# Fitting a minibinder to a bacterial MerR regulator

The site on this bacterial DNA-binding MerR regulator poses a mixed chemical problem. Its mostly helical surface sets leucines, valines and a tryptophan among arginines and acidic residues, so a binder has to cover oily side chains without stranding charged ones away from water. The candidate is a 72-residue minibinder with three helices. Nothing here is measured in a lab: the structures and the effect of every change are computer predictions.

Target sequence: MPWSTREIADLAGTTLNTVRHYHRIGLLEEPERTTNGYKQYQVRHLVRLLQIRRLRDLGVPLEQIERADGSGDGASAALRSIDADLGTTIERLQRNHAEIKAILAGSSPSEVHAEKTNR

Starting binder: MSEEEKKERKRIRKELRSLKKEILKFMKKNGISKKMRKKFSKSWDEFEKEADKEGGFLLTEAQLKRLAKLLQ

The predicted pose of the binder on its target:
Amino acid sequence: MPWSTREIADLAGTTLNTVRHYHRIGLLEEPERTTNGYKQYQVRHLVRLLQIRRLRDLGVPLEQIERADGSGDGASAALRSIDADLGTTIERLQRNHAEIKAILAGSSPSEVHAEKTNR
Amino acid sequence: MSEEEKKERKRIRKELRSLKKEILKFMKKNGISKKMRKKFSKSWDEFEKEADKEGGFLLTEAQLKRLAKLLQ
């Protein structure tokens, strides 16, 4: 059963403007139209919209998502790059966390004074 | 229809049902109404039936598995 543009946007949890943008930049294939000119979206369009949304949620730029005509390498290179960048960020954050813990541990029990007897 | 073709179609039907389930979970998680989810389910069942009747699908088993995993 075909869907209107509003219906498919609602089903995909997105906006009419987003759907229109995806057509404009070639990420979503144009649907067939009724004799009166109304767009008729099908299941394949919904699946595509959900795919795009998931990739965007993972941080893939729209420019790196494969085109509707099958051109492009899919999102694999982008996902690998994002994974590497996330790994680097995780390592940095882990180091920062460890440094802060060390500072807090040292500051709580660690007041050290060198006492000299005066003699 | 060959035994290989019967097995292939059975695997594809399984993957289509699996993908349907993942899409429904995704819709629920994102606040899509029950009414809209039922409408989707009905349209999906019609899509599945038409694809099976024509003896082919627009997507391969591998493509269906990738889509299902992506939505998880």
């Amino acid at each position: 059963m075909p869907w209107s543009t509003r219906e498919i946007a609602d089903l995909a949890g997105t906006t009419l403007n987003t759907v229109r943008h995806y057509h404009r930049i070639g990420l979503l294939e144009e649907p067939e139209r009724t004799t009166n000119g109304y767009k008729q979206y099908q299941v394949r369009h919904l699946v595509r919209l959900l795919q795009i949304r998931r990739l965007r949620d993972l941080g893939v730029p729209l420019e790196q998502i494969e085109r509707a005509d099958g051109s492009g390498d899919g999102a694999s290179a982008a996902l690998r790059s994002i994974d590497a960048d996330l790994g680097t960020t995780i390592e940095r954050l882990q180091r920062n966390h460890a440094e802060i813990k060390a500072i807090l541990a040292g500051s709580s029990p660690s007041e050290v004074h060198a006492e000299k007897t005066n003699r | 229809m060959s035994e290989e073709e019967k097995k292939e179609r059975k695997r594809i039907r399984k993957e289509l049902r699996s993908l349907k389930k993942e899409i429904l979970k995704f819709m629920k998680k994102n606040g899509i109404s029950k009414k809209m989810r039922k409408k989707f389910s009905k349209s999906w069942d019609e899509f599945e039936k038409e694809a099976d009747k024509e003896g082919g699908f627009l997507l391969t088993e591998a493509q269906l598995k990738r889509l299902a995993k992506l939505l998880q």

All changes are to the binder. Each variant is built on and compared with the reference, meaning the best design so far, which at first is the starting binder.

## 1. What does Met27Lys + Ile32Arg + Phe40Tyr + Phe47Met do?

The result is a large predicted loss, so the reference stays. In the reference, Met27 of helix 1 lies against target Leu11, and Ile32, in the following loop, grazes the same area. In helix 2, Phe40 covers target Trp3 and Leu46, while Phe47 meets target Val43.

The variant has no reliable placement on the target, leaving its contacts unknown. Bringing two positive charges near a leucine is plausibly costly, but no single change can be blamed.

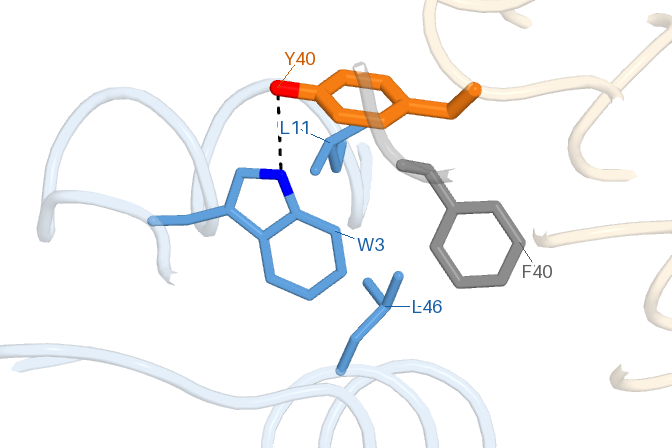
Phe40Tyr beside target Trp3, Leu11 and Leu46, with the old side chain gray, the new one orange and target residues blue. The close-ups each come from a single predicted structure, whose polar contacts are dashed; the text follows the consensus of the predictions, so the two can differ.

## 2. How does Phe40Gln + Phe47Ala + Leu70Gly + Leu71Phe compare?

It is predicted to bind far worse, with no trustworthy bound arrangement, and is dropped. Besides replacing both phenylalanines, it strips the side chain from Leu70, which in helix 3 rests against target Gln51, Arg54 and Leu55. Neighboring Leu71 only brushes target Leu50 and Arg54.

Glutamine is polar, alanine is small, and glycine tends to loosen helices. Together they probably give up more nonpolar contact than the new ring at 71 could repay.

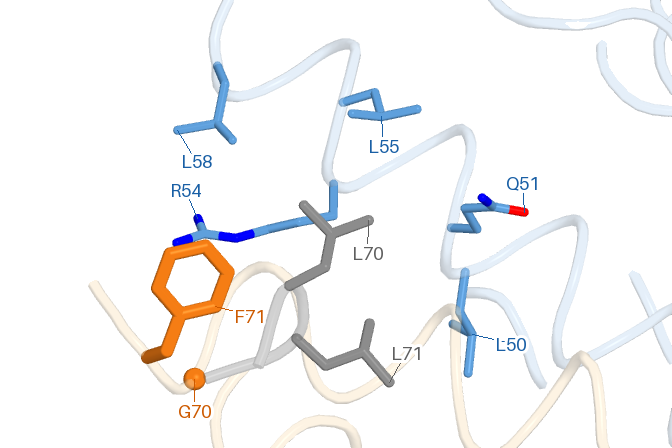
Leu70Gly and Leu71Phe laid onto the reference pose, near target Leu50, Gln51, Arg54, Leu55 and Leu58.

## 3. What happens with Ile32Ala?

A predicted loss follows, and Ile32 stays. This loop residue makes only glancing contact with target Asp10, Leu11 and Gly13, yet with alanine the binder can no longer be placed with confidence. Such light contacts do not explain the result well. Isoleucine may also help hold the turn between helices 1 and 2 in shape.

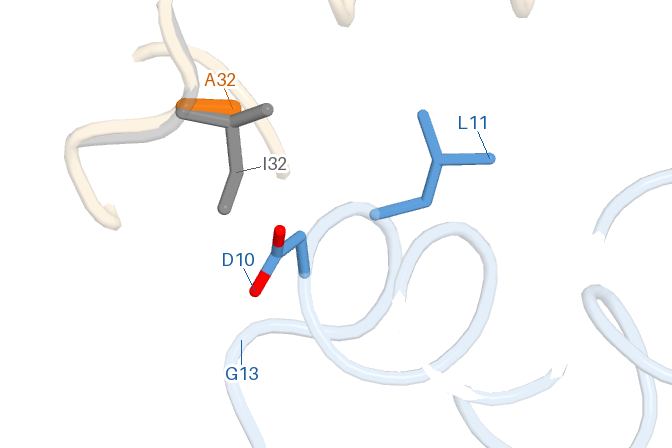
Ile32Ala laid onto the reference pose, near target Asp10, Leu11 and Gly13.

## 4. What is the effect of Ile23Thr?

Predicted binding falls sharply, and the reference is unchanged. Ile23, in helix 1, presses against target Leu50, whereas the variant's position on the target is uncertain. Threonine keeps isoleucine's branched shape but is shorter and carries a hydroxyl. The likely cost is less nonpolar contact, along with a polar group that a leucine side chain cannot satisfy.

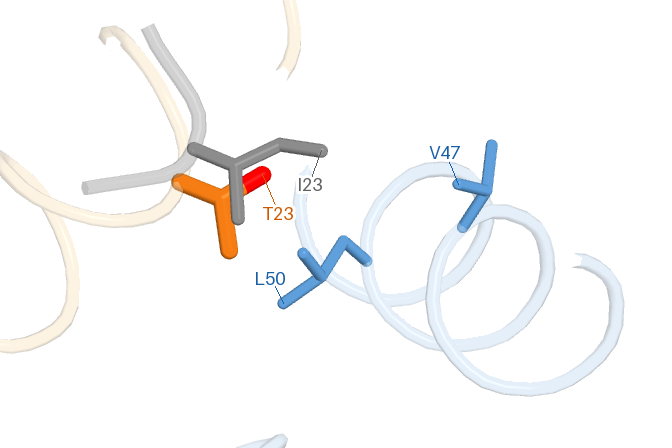
Ile23Thr laid onto the reference pose, beside target Val47 and Leu50.

## 5. How does Ser43Leu fare?

This change brings a large predicted loss and is discarded. Ser43, in helix 2, sits against target Trp3, near the start of the target chain. Leucine might seem a natural partner for tryptophan, but no dependable complex emerges. A reasonable inference is that the space fits a small side chain and that leucine crowds it.

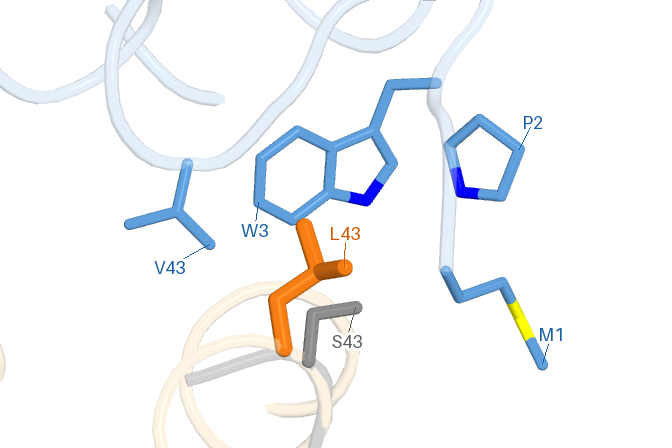
Ser43Leu laid onto the reference pose, among target Met1, Pro2, Trp3 and Val43.

## 6. What comes of Asn30Tyr + Ile32Ser + Ser43Ile + Leu58Asp?

The combination is predicted to bind much worse, so none of it is kept. In the reference, Asn30 of helix 1 hydrogen-bonds to target Arg53, and the loop residue Leu58 leans on target Arg44. The variant's binding geometry is unresolved, so there is no sign of whether Asp58 could pair with that arginine.

Shrinking residue 32 and enlarging residue 43 each carry a predicted cost in earlier variants. They may contribute again, though these particular changes are not separated.

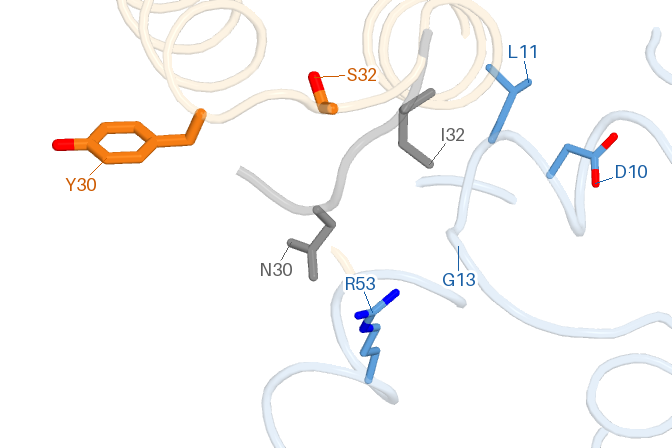
Asn30Tyr and Ile32Ser laid onto the reference pose, near target Asp10, Leu11, Gly13 and Arg53.

## 7. What does Ile23Tyr do?

It produces a steep predicted loss, and Ile23 remains. The isoleucine's contact with target Leu50 has no clear counterpart, because this variant also lacks a convincing bound position. With both smaller threonine and larger tyrosine faring poorly, the spot seems to need a medium-sized nonpolar group. Both replacements carry a hydroxyl, however, so size and polarity cannot be disentangled.

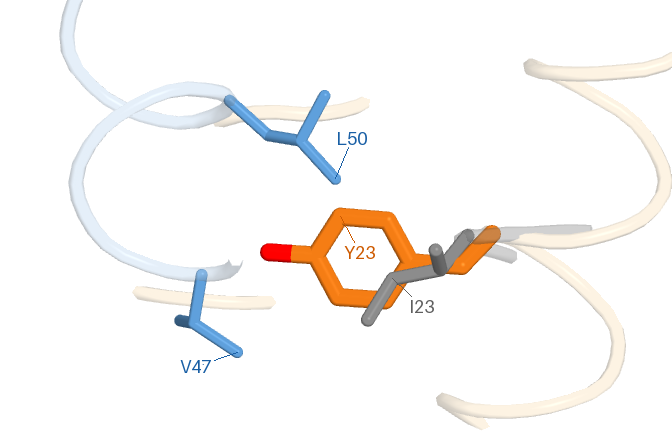
Ile23Tyr laid onto the reference pose, beside target Val47 and Leu50.

## 8. How does Leu59Phe compare?

It gives a large predicted gain and becomes the reference. Leu59, in the loop between helices 2 and 3, has no consistent contact with the target. Phenylalanine reaches target Arg44 and Val47.

A flat ring can lie along an arginine side chain while shielding a valine from water. The gain probably comes from this added contact, made at a position that had no steady interaction to give up.

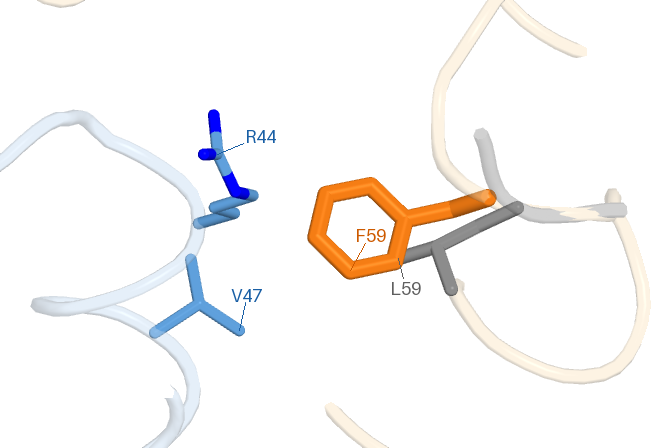
Leu59Phe beside target Arg44 and Val47.

## 9. What happens with Leu67Arg?

The variant is predicted to bind far worse and is set aside. Leu67, in helix 3, touches target Val47 and Gln51, while arginine keeps only Val47. Other contacts go too: binder Leu58 with target Arg44, Phe59 with target Val47, and Leu70 with target Arg54. Binder Phe40 picks up contact with target Trp3.

A long, charged side chain in this nonpolar spot appears to unsettle both the helix and the loop before it.

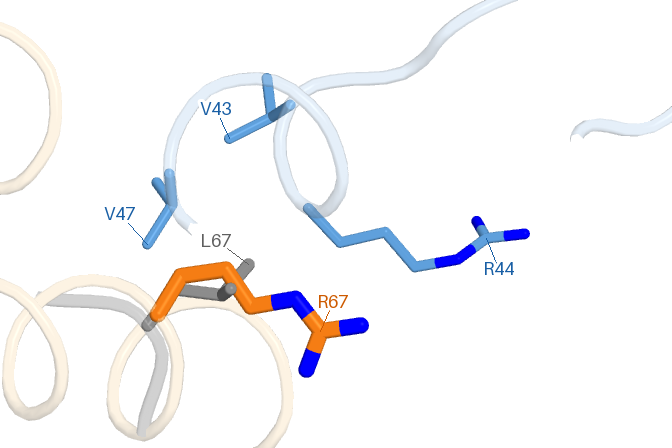
Leu67Arg with the old binder laid onto the new pose, near target Val43, Arg44 and Val47.

## 10. What is the effect of Gln72Ala?

Predicted binding is about the same, and the reference keeps Gln72. The binder's last residue forms a backbone hydrogen bond to target Arg54 with either side chain, which probably explains why trimming it matters so little. Binder Phe40 again gains contact with target Trp3, without evident benefit.

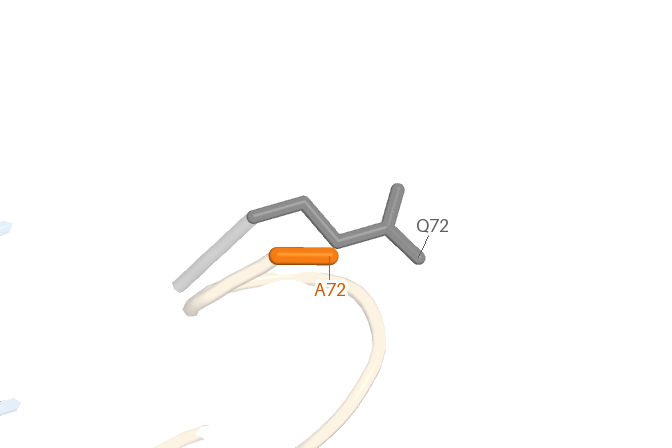
Gln72Ala, with no target residue close enough to be drawn.

## 11. How does Arg66Tyr fare?

Here there is a predicted gain, and Tyr66 joins Phe59 in the reference. Arg66, in helix 3, has no lasting target contact, and tyrosine only skims target Gln51 and Leu55. That is little to account for the result. The ring may shelter the edge of the interface, or removing a positive charge may help near an arginine-bearing surface.

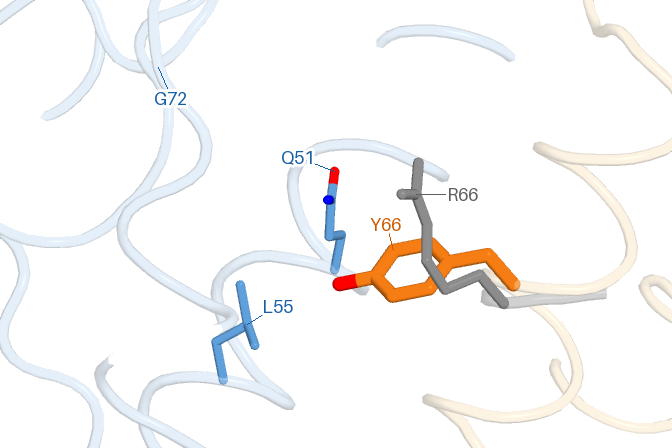
Arg66Tyr near target Gln51, Leu55 and Gly72.

## 12. What comes of Leu70Met?

Methionine is predicted to bind worse, so Leu70 is retained. The new side chain still meets target Arg54 and Leu55, and the backbone hydrogen bond to Arg54 survives. Contact with target Gln51 disappears, though, and binder Leu71 loses the contact it now makes with Arg54. Both side chains are nonpolar, which suggests that branched leucine fills this space better than slender, flexible methionine.

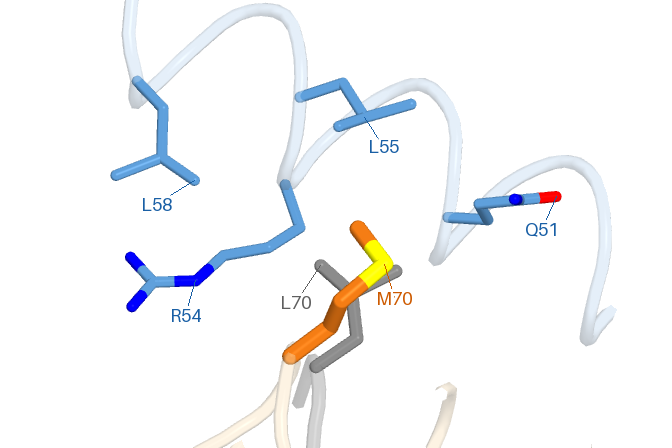
Leu70Met among target Gln51, Arg54, Leu55 and Leu58.

## 13. What does Met27Phe + Asn30Gln + Phe47Tyr + Leu71Met do?

The variant is predicted to bind better, and all four changes enter the reference. Where Met27 touches only target Leu11, Phe27 spans Leu11, Leu46 and Leu50. The others keep their target partners: Gln30 hydrogen-bonds to Arg53, Tyr47 lies against Val43, and Met71 meets Leu50 and Arg54.

Elsewhere, binder Phe26 gains contact with target Arg54, Ile32 with target Leu11, and Met36 with target Glu7, while Gln72 loses its backbone hydrogen bond. A ring bridging three leucines is an appealing explanation, but the gain belongs to the set as a whole.

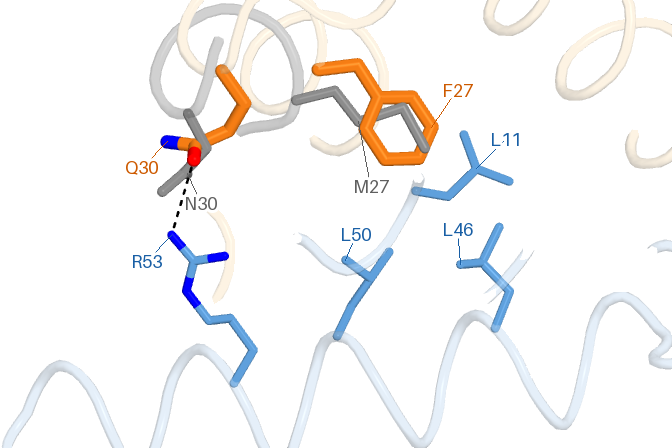
Met27Phe and Asn30Gln beside target Leu11, Leu46, Leu50 and Arg53.

## 14. How does Phe27Val + Phe40Tyr + Leu58Pro + Gln72Asn compare?

A large predicted loss leaves the reference in place. Val27 scarcely reaches target Leu11 and misses the other two leucines, and Pro58 gives up the contact with target Arg44. Tyr40 still covers target Trp3 and Leu46, while Asn72, like glutamine, only grazes target Arg54. Binder Lys39 loses a hydrogen bond to the backbone of target Pro2, and binder Glu46 gains contact with target Met1.

The reduced contact at 27 and 58 is the likeliest cause, although neither change is tested alone.

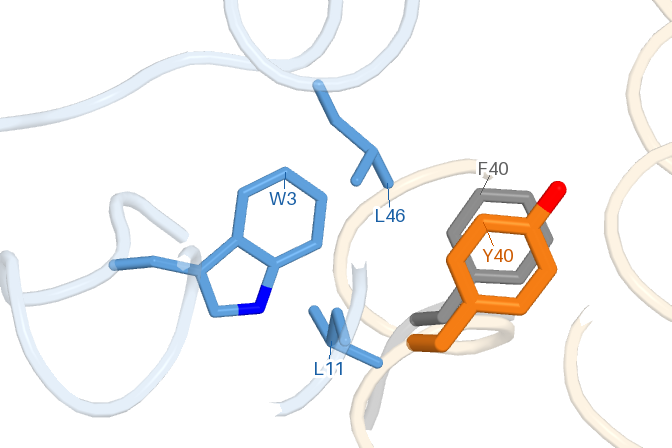
Phe40Tyr beside target Trp3, Leu11 and Leu46.

## 15. What happens with Leu58Met?

The prediction hardly moves, so Leu58 stays. Both side chains rest against target Arg44, presumably along its hydrocarbon stretch. The same swap is a predicted loss at position 70, suggesting that this loop position, with its single partner, is less particular about shape.

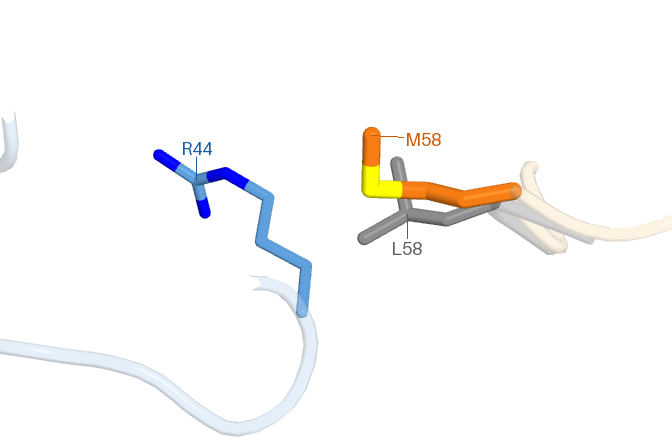
Leu58Met beside target Arg44.

## 16. What is the effect of Phe27Tyr?

The added hydroxyl brings a predicted loss, and Phe27 is kept. Tyrosine still touches target Leu11 and gains a hydrogen bond to its backbone, but it leaves target Leu46 and Leu50. Binder Ile32, Met36 and Lys39 also lose contact with target Leu11, Glu7 and Met1, respectively, while binder Glu46 gains contact with Met1.

The ring seems to shift to satisfy its hydroxyl, and the new hydrogen bond apparently cannot make up for the lost nonpolar contact.

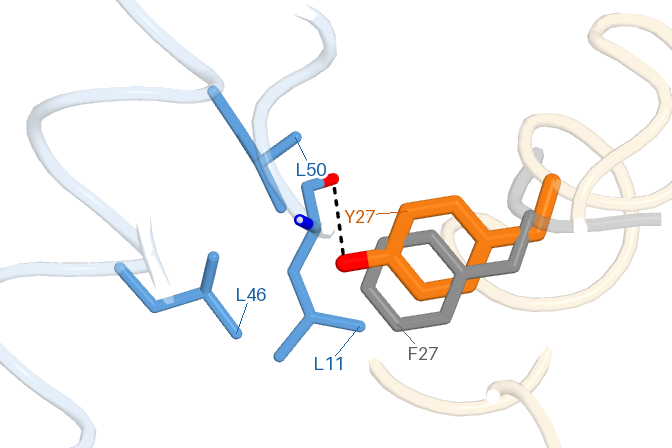
Phe27Tyr beside target Leu11, Leu46 and Leu50.

## 17. How does Lys39His fare?

There is no appreciable predicted difference, and the reference holds. Lys39, in helix 2, touches target Met1 and Trp3, hydrogen-bonds to the backbone of target Pro2, and forms a salt bridge with target Glu7. Histidine keeps the first two contacts and trades the polar ones for a hydrogen bond to Trp3. Either the exchange is roughly even, or the salt bridge contributes little, as is common near water.

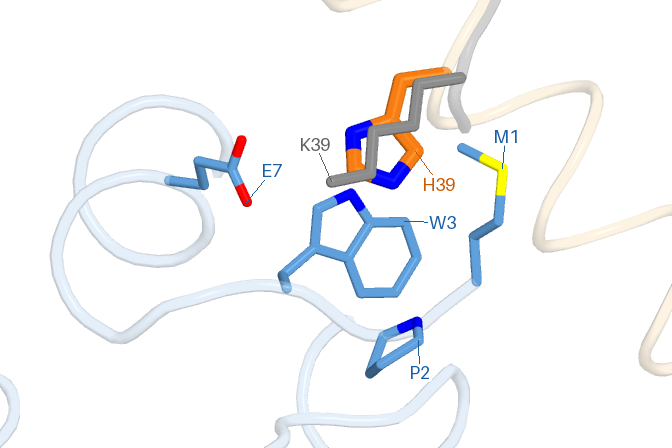
Lys39His among target Met1, Pro2, Trp3 and Glu7.

## The resulting design

The best design overall is variant 13, which carries Met27Phe + Asn30Gln + Phe47Tyr + Leu59Phe + Arg66Tyr + Leu71Met. It is predicted to bind far better than the starting binder, with a confidently modelled interface.

Final binder: MSEEEKKERKRIRKELRSLKKEILKFFKKQGISKKMRKKFSKSWDEYEKEADKEGGFLFTEAQLKYLAKLMQ

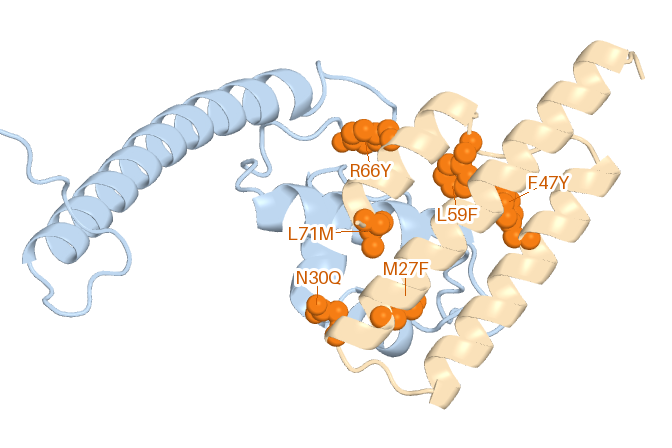
The whole final complex, with the target pale blue, the binder pale orange and the side chains that differ from the start as orange spheres.

## What this target wants from a binder

The predictions favor close nonpolar coverage of the target's leucines and valines. Around target Leu11, Leu46 and Leu50, that means isoleucine at binder positions 23 and 32 and phenylalanine at 27, supported in the model by Phe26, Phe40 and Met71. Around target Val43 and Val47, it means aromatic rings at binder 44, 47 and 59, with Phe59 giving the largest predicted gain. In helix 3, leucines at 67 and 70 cover the target surface from Val47 to Leu55, and tyrosine is favored over arginine at 66.

The edges look more forgiving. Binder position 30 hydrogen-bonds to target Arg53 as asparagine or glutamine, 39 accepts lysine or histidine, 58 takes leucine or methionine, and 72 tolerates alanine.

The predictions argue against a positive charge at binder position 67, hydroxyl-bearing side chains at 23 and 27, extra bulk at 43 beside target Trp3, shrinking 32, and methionine at 70. Above all, they favor keeping a snug nonpolar fit, even where giving it up would buy a hydrogen bond.